Researcher: The target is a sigma24-like specialized sigma subunit of DNA-directed RNA polymerase from Actinomycetes: MRDEAGFTDFVHDRSTALLRTAVLLVGGDRGHAEDLLQGVLERMYVRWARIEGPPEAYARRALAHAAVNRWRSRRRRPPEQPLRDPDPGGAAPGDGAATVDLRDALVRALLTLPPRQRAVLVLRYLDDLPEDEVARALGCSVGTVKSQASRGLSRLRDRSAHLEISTGGTR

The starting minibinder is: EEEEEEEEKERIKDRAMHEFMNVLFDRYEQGMSKEESARILKEGFEAFDKGPYAFEAFVERIIEEAEEEEEEAAQ

Here is the predicted structure of the unmutated complex.
Amino acid sequence: MRDEAGFTDFVHDRSTALLRTAVLLVGGDRGHAEDLLQGVLERMYVRWARIEGPPEAYARRALAHAAVNRWRSRRRRPPEQPLRDPDPGGAAPGDGAATVDLRDALVRALLTLPPRQRAVLVLRYLDDLPEDEVARALGCSVGTVKSQASRGLSRLRDRSAHLEISTGGTR
Amino acid sequence: EEEEEEEEKERIKDRAMHEFMNVLFDRYEQGMSKEESARILKEGFEAFDKGPYAFEAFVERIIEEAEEEEEEAAQ
């Protein structure tokens, strides 16, 4: 089970879902998400025989931890103001998000949240991690996980009330 | 006693929200249109605003619909 073929099967079965988690954790940047996932998978490959418990849960915790470290490392922490105008000149549009549908209503709503609130909702509800494991992965208390989840849900609710519902589907 | 009722309502909302987000995301990955996704998200939070029992009932309905669609696709 924990052989090279097992790792290959795991990657084939789960990589799409794990990439989605990574994209949501880093705020929509597919290039950063791919780098994050690649690092996690490389570490898992080296440790494959030693991973106890479900490897998908291990991968999701590792993604969460890596995303938090990026936020804290000061290398690419987003400022309060937008980093740049819509036309930064150096970035090619669309090449970083080609496989992830950022037009989905839930994805778009999640991406409007502060990073910590988004991570809590993604890990807690989309990835089914228990609150204590979310707290461990994010380096905070269970009480903080609960408060961030409550605030994040409140913001999603407010955002969903203002969604434009296309009528073009009827015509 | 009132505090216990509030705790039960909170537990129902938490569980239903967990199920809501998972089923909505799973259905989207299975090919639900972005228009249907937006409608269900909006209707889900409208039910959430009505209270935990209404929200739970809505989520159960959405889950039932997903299971019926999977059964039909398997035929």

Modeller: All structures and binding effects here are computed, not measured, and may be mistaken.

Researcher: What does Phe25Leu+Tyr28Phe+Glu29Pro do in the binder's first helix?

Modeller: It scores level with the starting design, which remains the parent. The parent has no reliable placement on the target. In the variant, Leu25 meets the target's Arg103, Leu106 and Leu126, with a backbone hydrogen bond to Arg103. Phe28 rests against target Leu102, while Pro29 finds no lasting partner. These contacts bring no predicted gain.

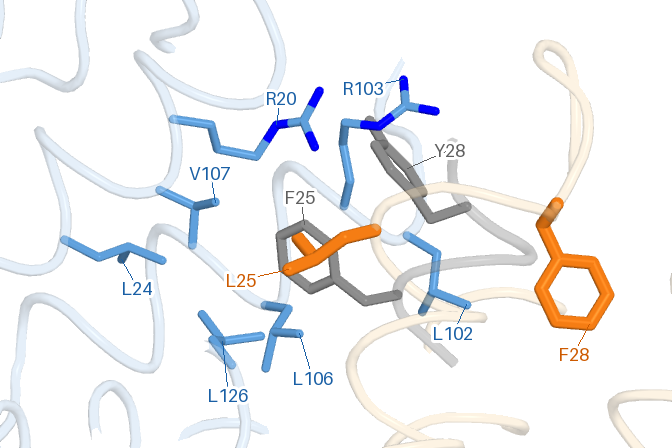
Phe25Leu and Tyr28Phe near target Arg103, Leu106 and Leu126, with old side chains gray, new ones orange and target residues blue. Each close-up shows one of several predicted models, with close polar atoms joined by dashes; only those that persist from model to model count as bonds in the text.

Researcher: And Met17Leu, in the same helix?

Modeller: The calculation disfavors it. Leucine is branched and less flexible than methionine, but neither design docks convincingly, so contacts cannot explain the loss.

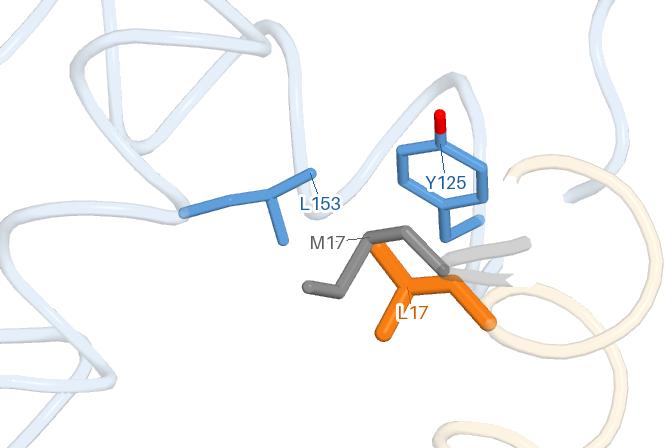
Met17Leu with target Tyr125 and Leu153.

Researcher: What about His18Met next door?

Modeller: It scores below the parent. The mutation removes a ring that can form hydrogen bonds, though with both placements uncertain I cannot name a lost partner.

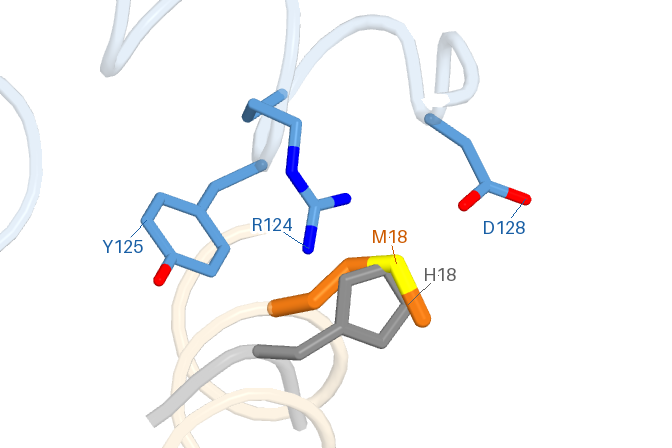
His18Met with target Arg124, Tyr125 and Asp128.

Researcher: How does Asp14Ile fare?

Modeller: It is expected to reduce affinity, so Asp14 stays. A hydrophobic side chain replaces a negative charge on the first helix, again without a dependable model of the contacts.

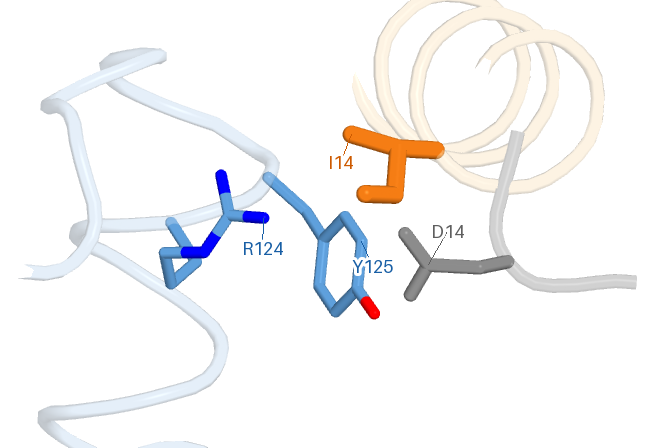
Asp14Ile with target Arg124 and Tyr125.

Researcher: What happens with Leu24Ile+Phe25Val+Tyr28Phe?

Modeller: This design is strongly favored by the calculation and becomes the parent. The binder now takes up a defined position. Ile24 sits against the target's Leu106, and Phe28 lies along its Asp101, Arg103 and Asp104. Val25 only grazes the target, around Arg20, Leu106 and Leu126. Smaller or reshaped hydrophobic side chains may let the first helix settle, but no single mutation can take the credit. Tyr28Phe also appeared in the earlier combination that gained nothing.

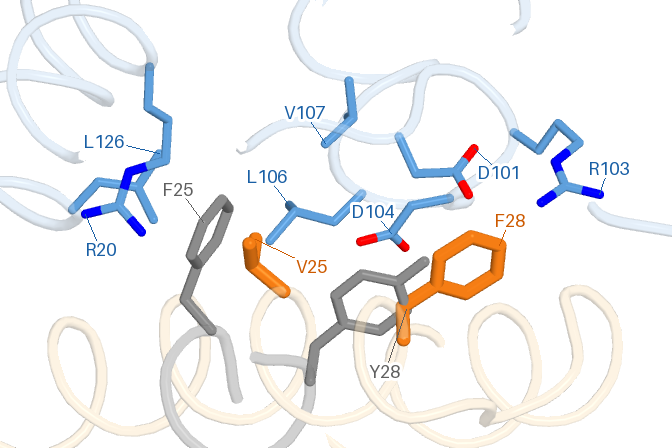
Phe25Val and Tyr28Phe with target Arg20, Asp101, Arg103, Asp104 and Leu106.

Researcher: What does Phe45Glu do on the second helix?

Modeller: It scores far below the parent. Phe45 lies against the target's Leu153, Leu156 and Arg157, and with glutamate the binder's placement becomes unreliable. Despite the nearby arginine, a carboxylate probably makes a poor substitute for a ring covering leucines.

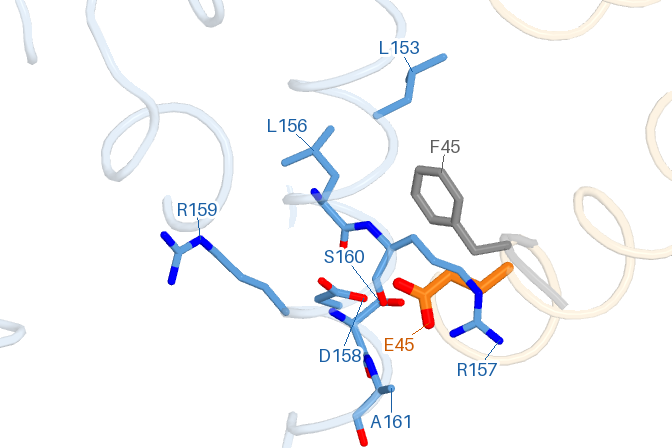
Phe45Glu, overlaid on the parent's pose, with target Leu153, Leu156 and Arg157.

Researcher: And Asn22Gln, back on the first helix?

Modeller: It is expected to enhance affinity and is carried forward. Asn22 touches the target's Leu126 and hydrogen-bonds to its backbone, whereas Gln22 just brushes Arg20 and Leu126. The contacts therefore do not explain the gain. Glutamine's greater preference for helices might contribute.

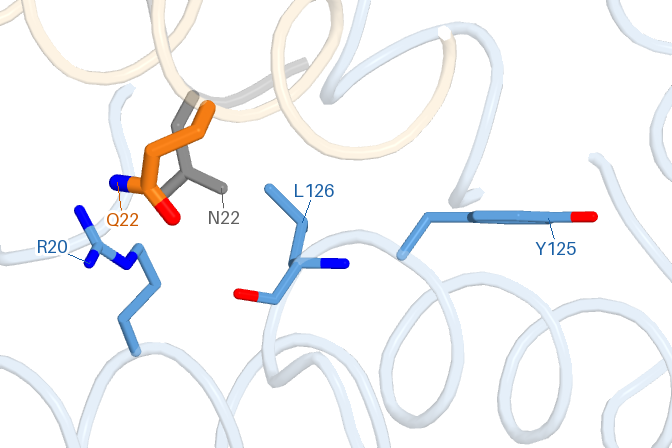
Asn22Gln with target Arg20, Tyr125 and Leu126.

Researcher: How does Phe45Met compare?

Modeller: It scores below the parent. Phe45 covers the target's Leu156 and Arg157, while methionine keeps only Arg157. Elsewhere, binder Phe48 reaches target Leu153, and binder Asp14 is no longer close to the like-charged target Glu131. Those changes apparently do not make up for losing the broad ring.

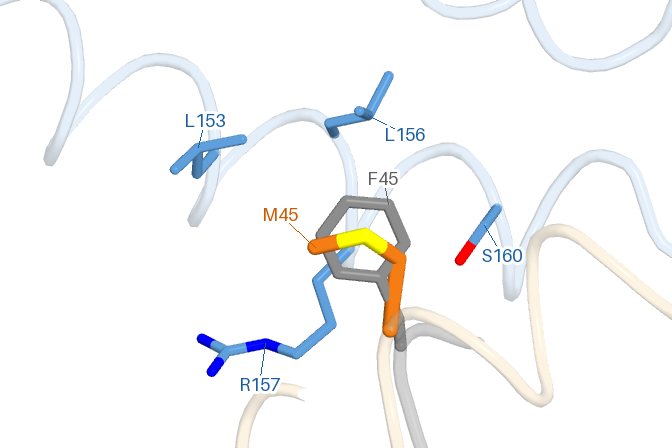
Phe45Met with target Leu153, Leu156, Arg157 and Ser160.

Researcher: What about Ile24Leu+Leu41Ile+Lys42Tyr?

Modeller: The calculation heavily disfavors it. In the parent, Ile24 contacts the target's Leu106, Leu41 its Ala105, Leu106 and Ser160, and Lys42 its Ile165. The variant has no trustworthy docking arrangement. The mutations alter both helices, so this design alone cannot assign the blame.

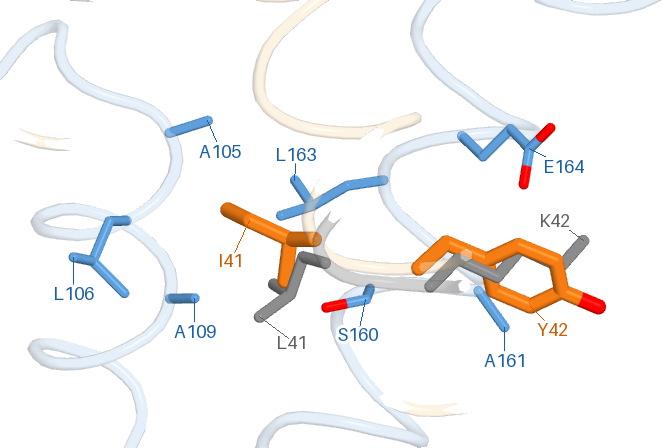
Leu41Ile and Lys42Tyr with target Ala105, Leu106, Ser160, Leu163 and Glu164.

Researcher: And Leu41Ile by itself?

Modeller: It scores far below the parent, so it could account for much of the preceding loss. Ile41 still meets the target's Ala105, Leu106 and Ser160, and Phe45 picks up target Leu153. However, binder Asp14 and Val25 lose their packing with target Tyr125 and Arg20 respectively, and binder Ser37 loses its hydrogen bond to target Asp104. Isoleucine branches closer to the backbone than leucine, which may shift how the whole binder sits.

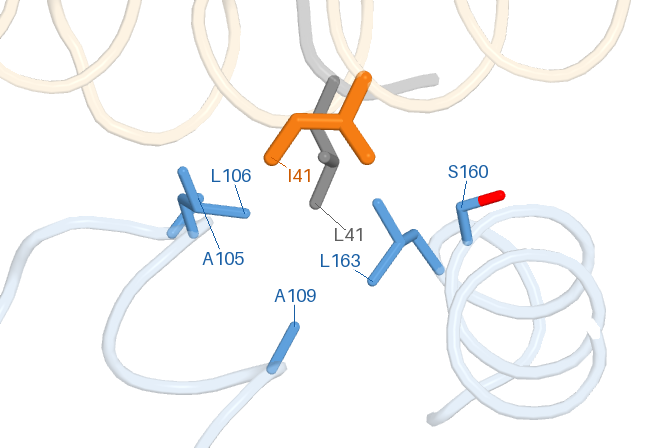
Leu41Ile with target Ala105, Leu106, Ala109 and Ser160.

Researcher: What does Lys34Pro do?

Modeller: It is favored by the calculation, giving a new parent. Lys34 hardly reaches the target's Arg103, whereas proline nestles against it. Binder Lys42 gains contact with target Ser160, although Ser37 gives up its hydrogen bond to target Asp104. Proline often suits the start of a helix, as here on the second, and removing a positive charge beside an arginine may also help.

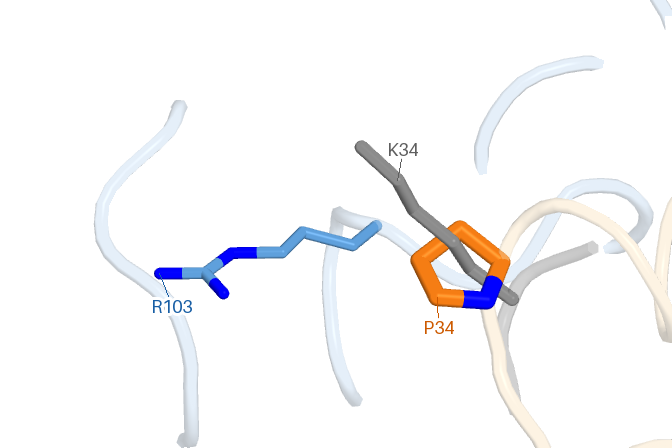
Lys34Pro with target Arg103.

Researcher: How about Leu41Gln?

Modeller: It is expected to reduce affinity. Glutamine keeps the target's Ala105 and Leu106 but loses Ser160. Binder Ser37 trades its hydrogen bond with the target's Ala105 backbone for one with Asp104, and binder Lys42 forms a salt bridge with target Glu164. Even so, a polar amide seems to suit this largely hydrophobic spot less well than leucine.

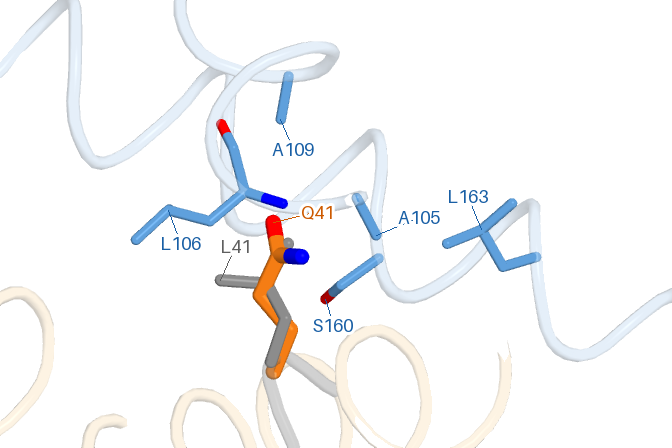
Leu41Gln with target Ala105, Leu106 and Ser160.

Researcher: What comes of His18Arg+Phe45Met+Lys50Glu?

Modeller: It scores about the same as the parent, which is retained. His18 hydrogen-bonds to the backbone of target Tyr125. Arg18 loses that bond but stays against Tyr125 and Asp128, adding a salt bridge to the latter. Binder Gln22 gains hydrogen bonds to the Tyr125 backbone and Asp128, plus contact with target Leu126. Met45 keeps target Arg157 but exchanges Leu156 for Ser160, and neither residue at binder position 50 engages the target consistently. Since Phe45Met alone was disfavored in an earlier parent, the new polar contacts may be offsetting it.

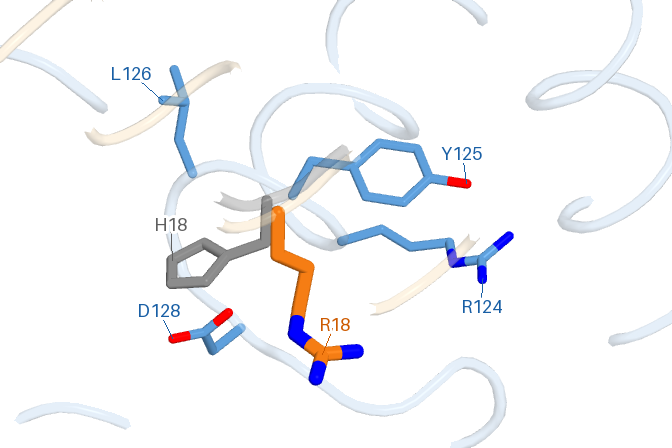
His18Arg with target Arg124, Tyr125, Leu126 and Asp128.

Researcher: And Glu70Ala, on the third helix?

Modeller: The calculation is essentially indifferent, and Glu70 stays. Neither side chain makes persistent contact with the target, which plausibly explains why the charge matters so little.

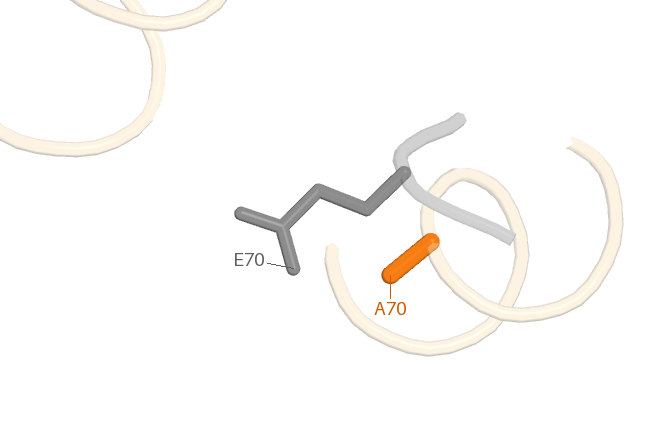
Glu70Ala, with no target residue near enough to be drawn.

Researcher: What does Leu41Pro do?

Modeller: It is expected to reduce affinity sharply. Leucine's contacts with the target's Ala105, Leu106 and Ser160 give way to an uncertain placement. Unlike position 34, this site lies well inside the second helix, where proline removes a backbone hydrogen bond and probably distorts the fold.

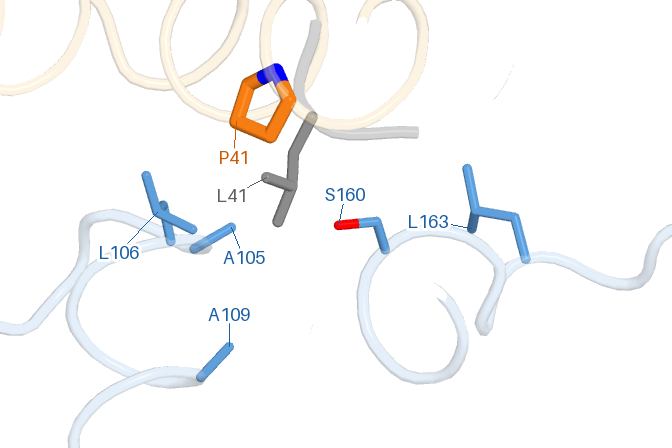
Leu41Pro with target Ala105, Leu106 and Ser160.

Researcher: Which design comes out best overall?

Modeller: The one carrying Leu24Ile+Phe25Val+Tyr28Phe, Asn22Gln and Lys34Pro. It scores far above the start and has a confidently predicted interface: EEEEEEEEKERIKDRAMHEFMQVIVDRFEQGMSPEESARILKEGFEAFDKGPYAFEAFVERIIEEAEEEEEEAAQ

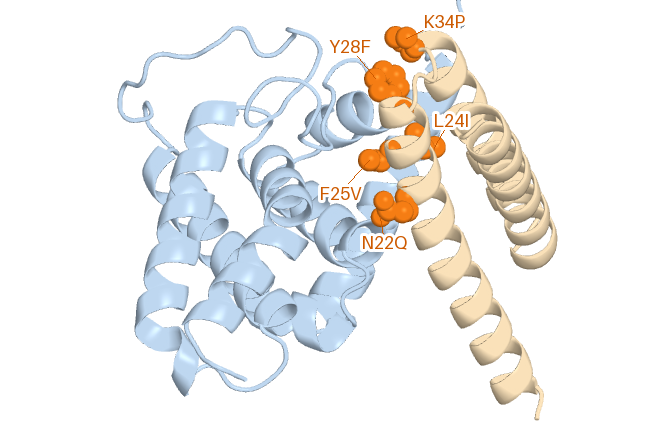
The final complex, with the target pale blue, the binder pale orange and side chains that differ from the start as orange spheres.

Researcher: So what does this target want from a binder?

Modeller: The predictions favor hydrophobic side chains from two helices, edged by polar contacts. On the first helix, Met17 covers the target's Tyr125 and Leu153, and Met21 its Leu106, Tyr125 and Leu126. Ile24, Val25 and Phe28, favored as a set, meet target Leu106, Arg20 and the loop around Arg103, respectively. Asp14 forms a salt bridge with target Arg124 and a hydrogen bond with Tyr125, while His18 bonds to the Tyr125 backbone. That may be why hydrophobic replacements at both positions were disfavored in the starting design. Position 22 prefers glutamine to asparagine.

On the second helix, the calculation favors proline at 34 against target Arg103, leucine at 41 against Ala105, Leu106 and Ser160, and phenylalanine at 45 over Leu156 and Arg157. Binder Ser37 adds a hydrogen bond to the target's Ala105 backbone, and Asp49 a salt bridge to its Arg157. The predictions argue against leucine at 17, against branching near the backbone, a polar amide or proline at 41, and against losing the ring at 45, especially for a negative charge.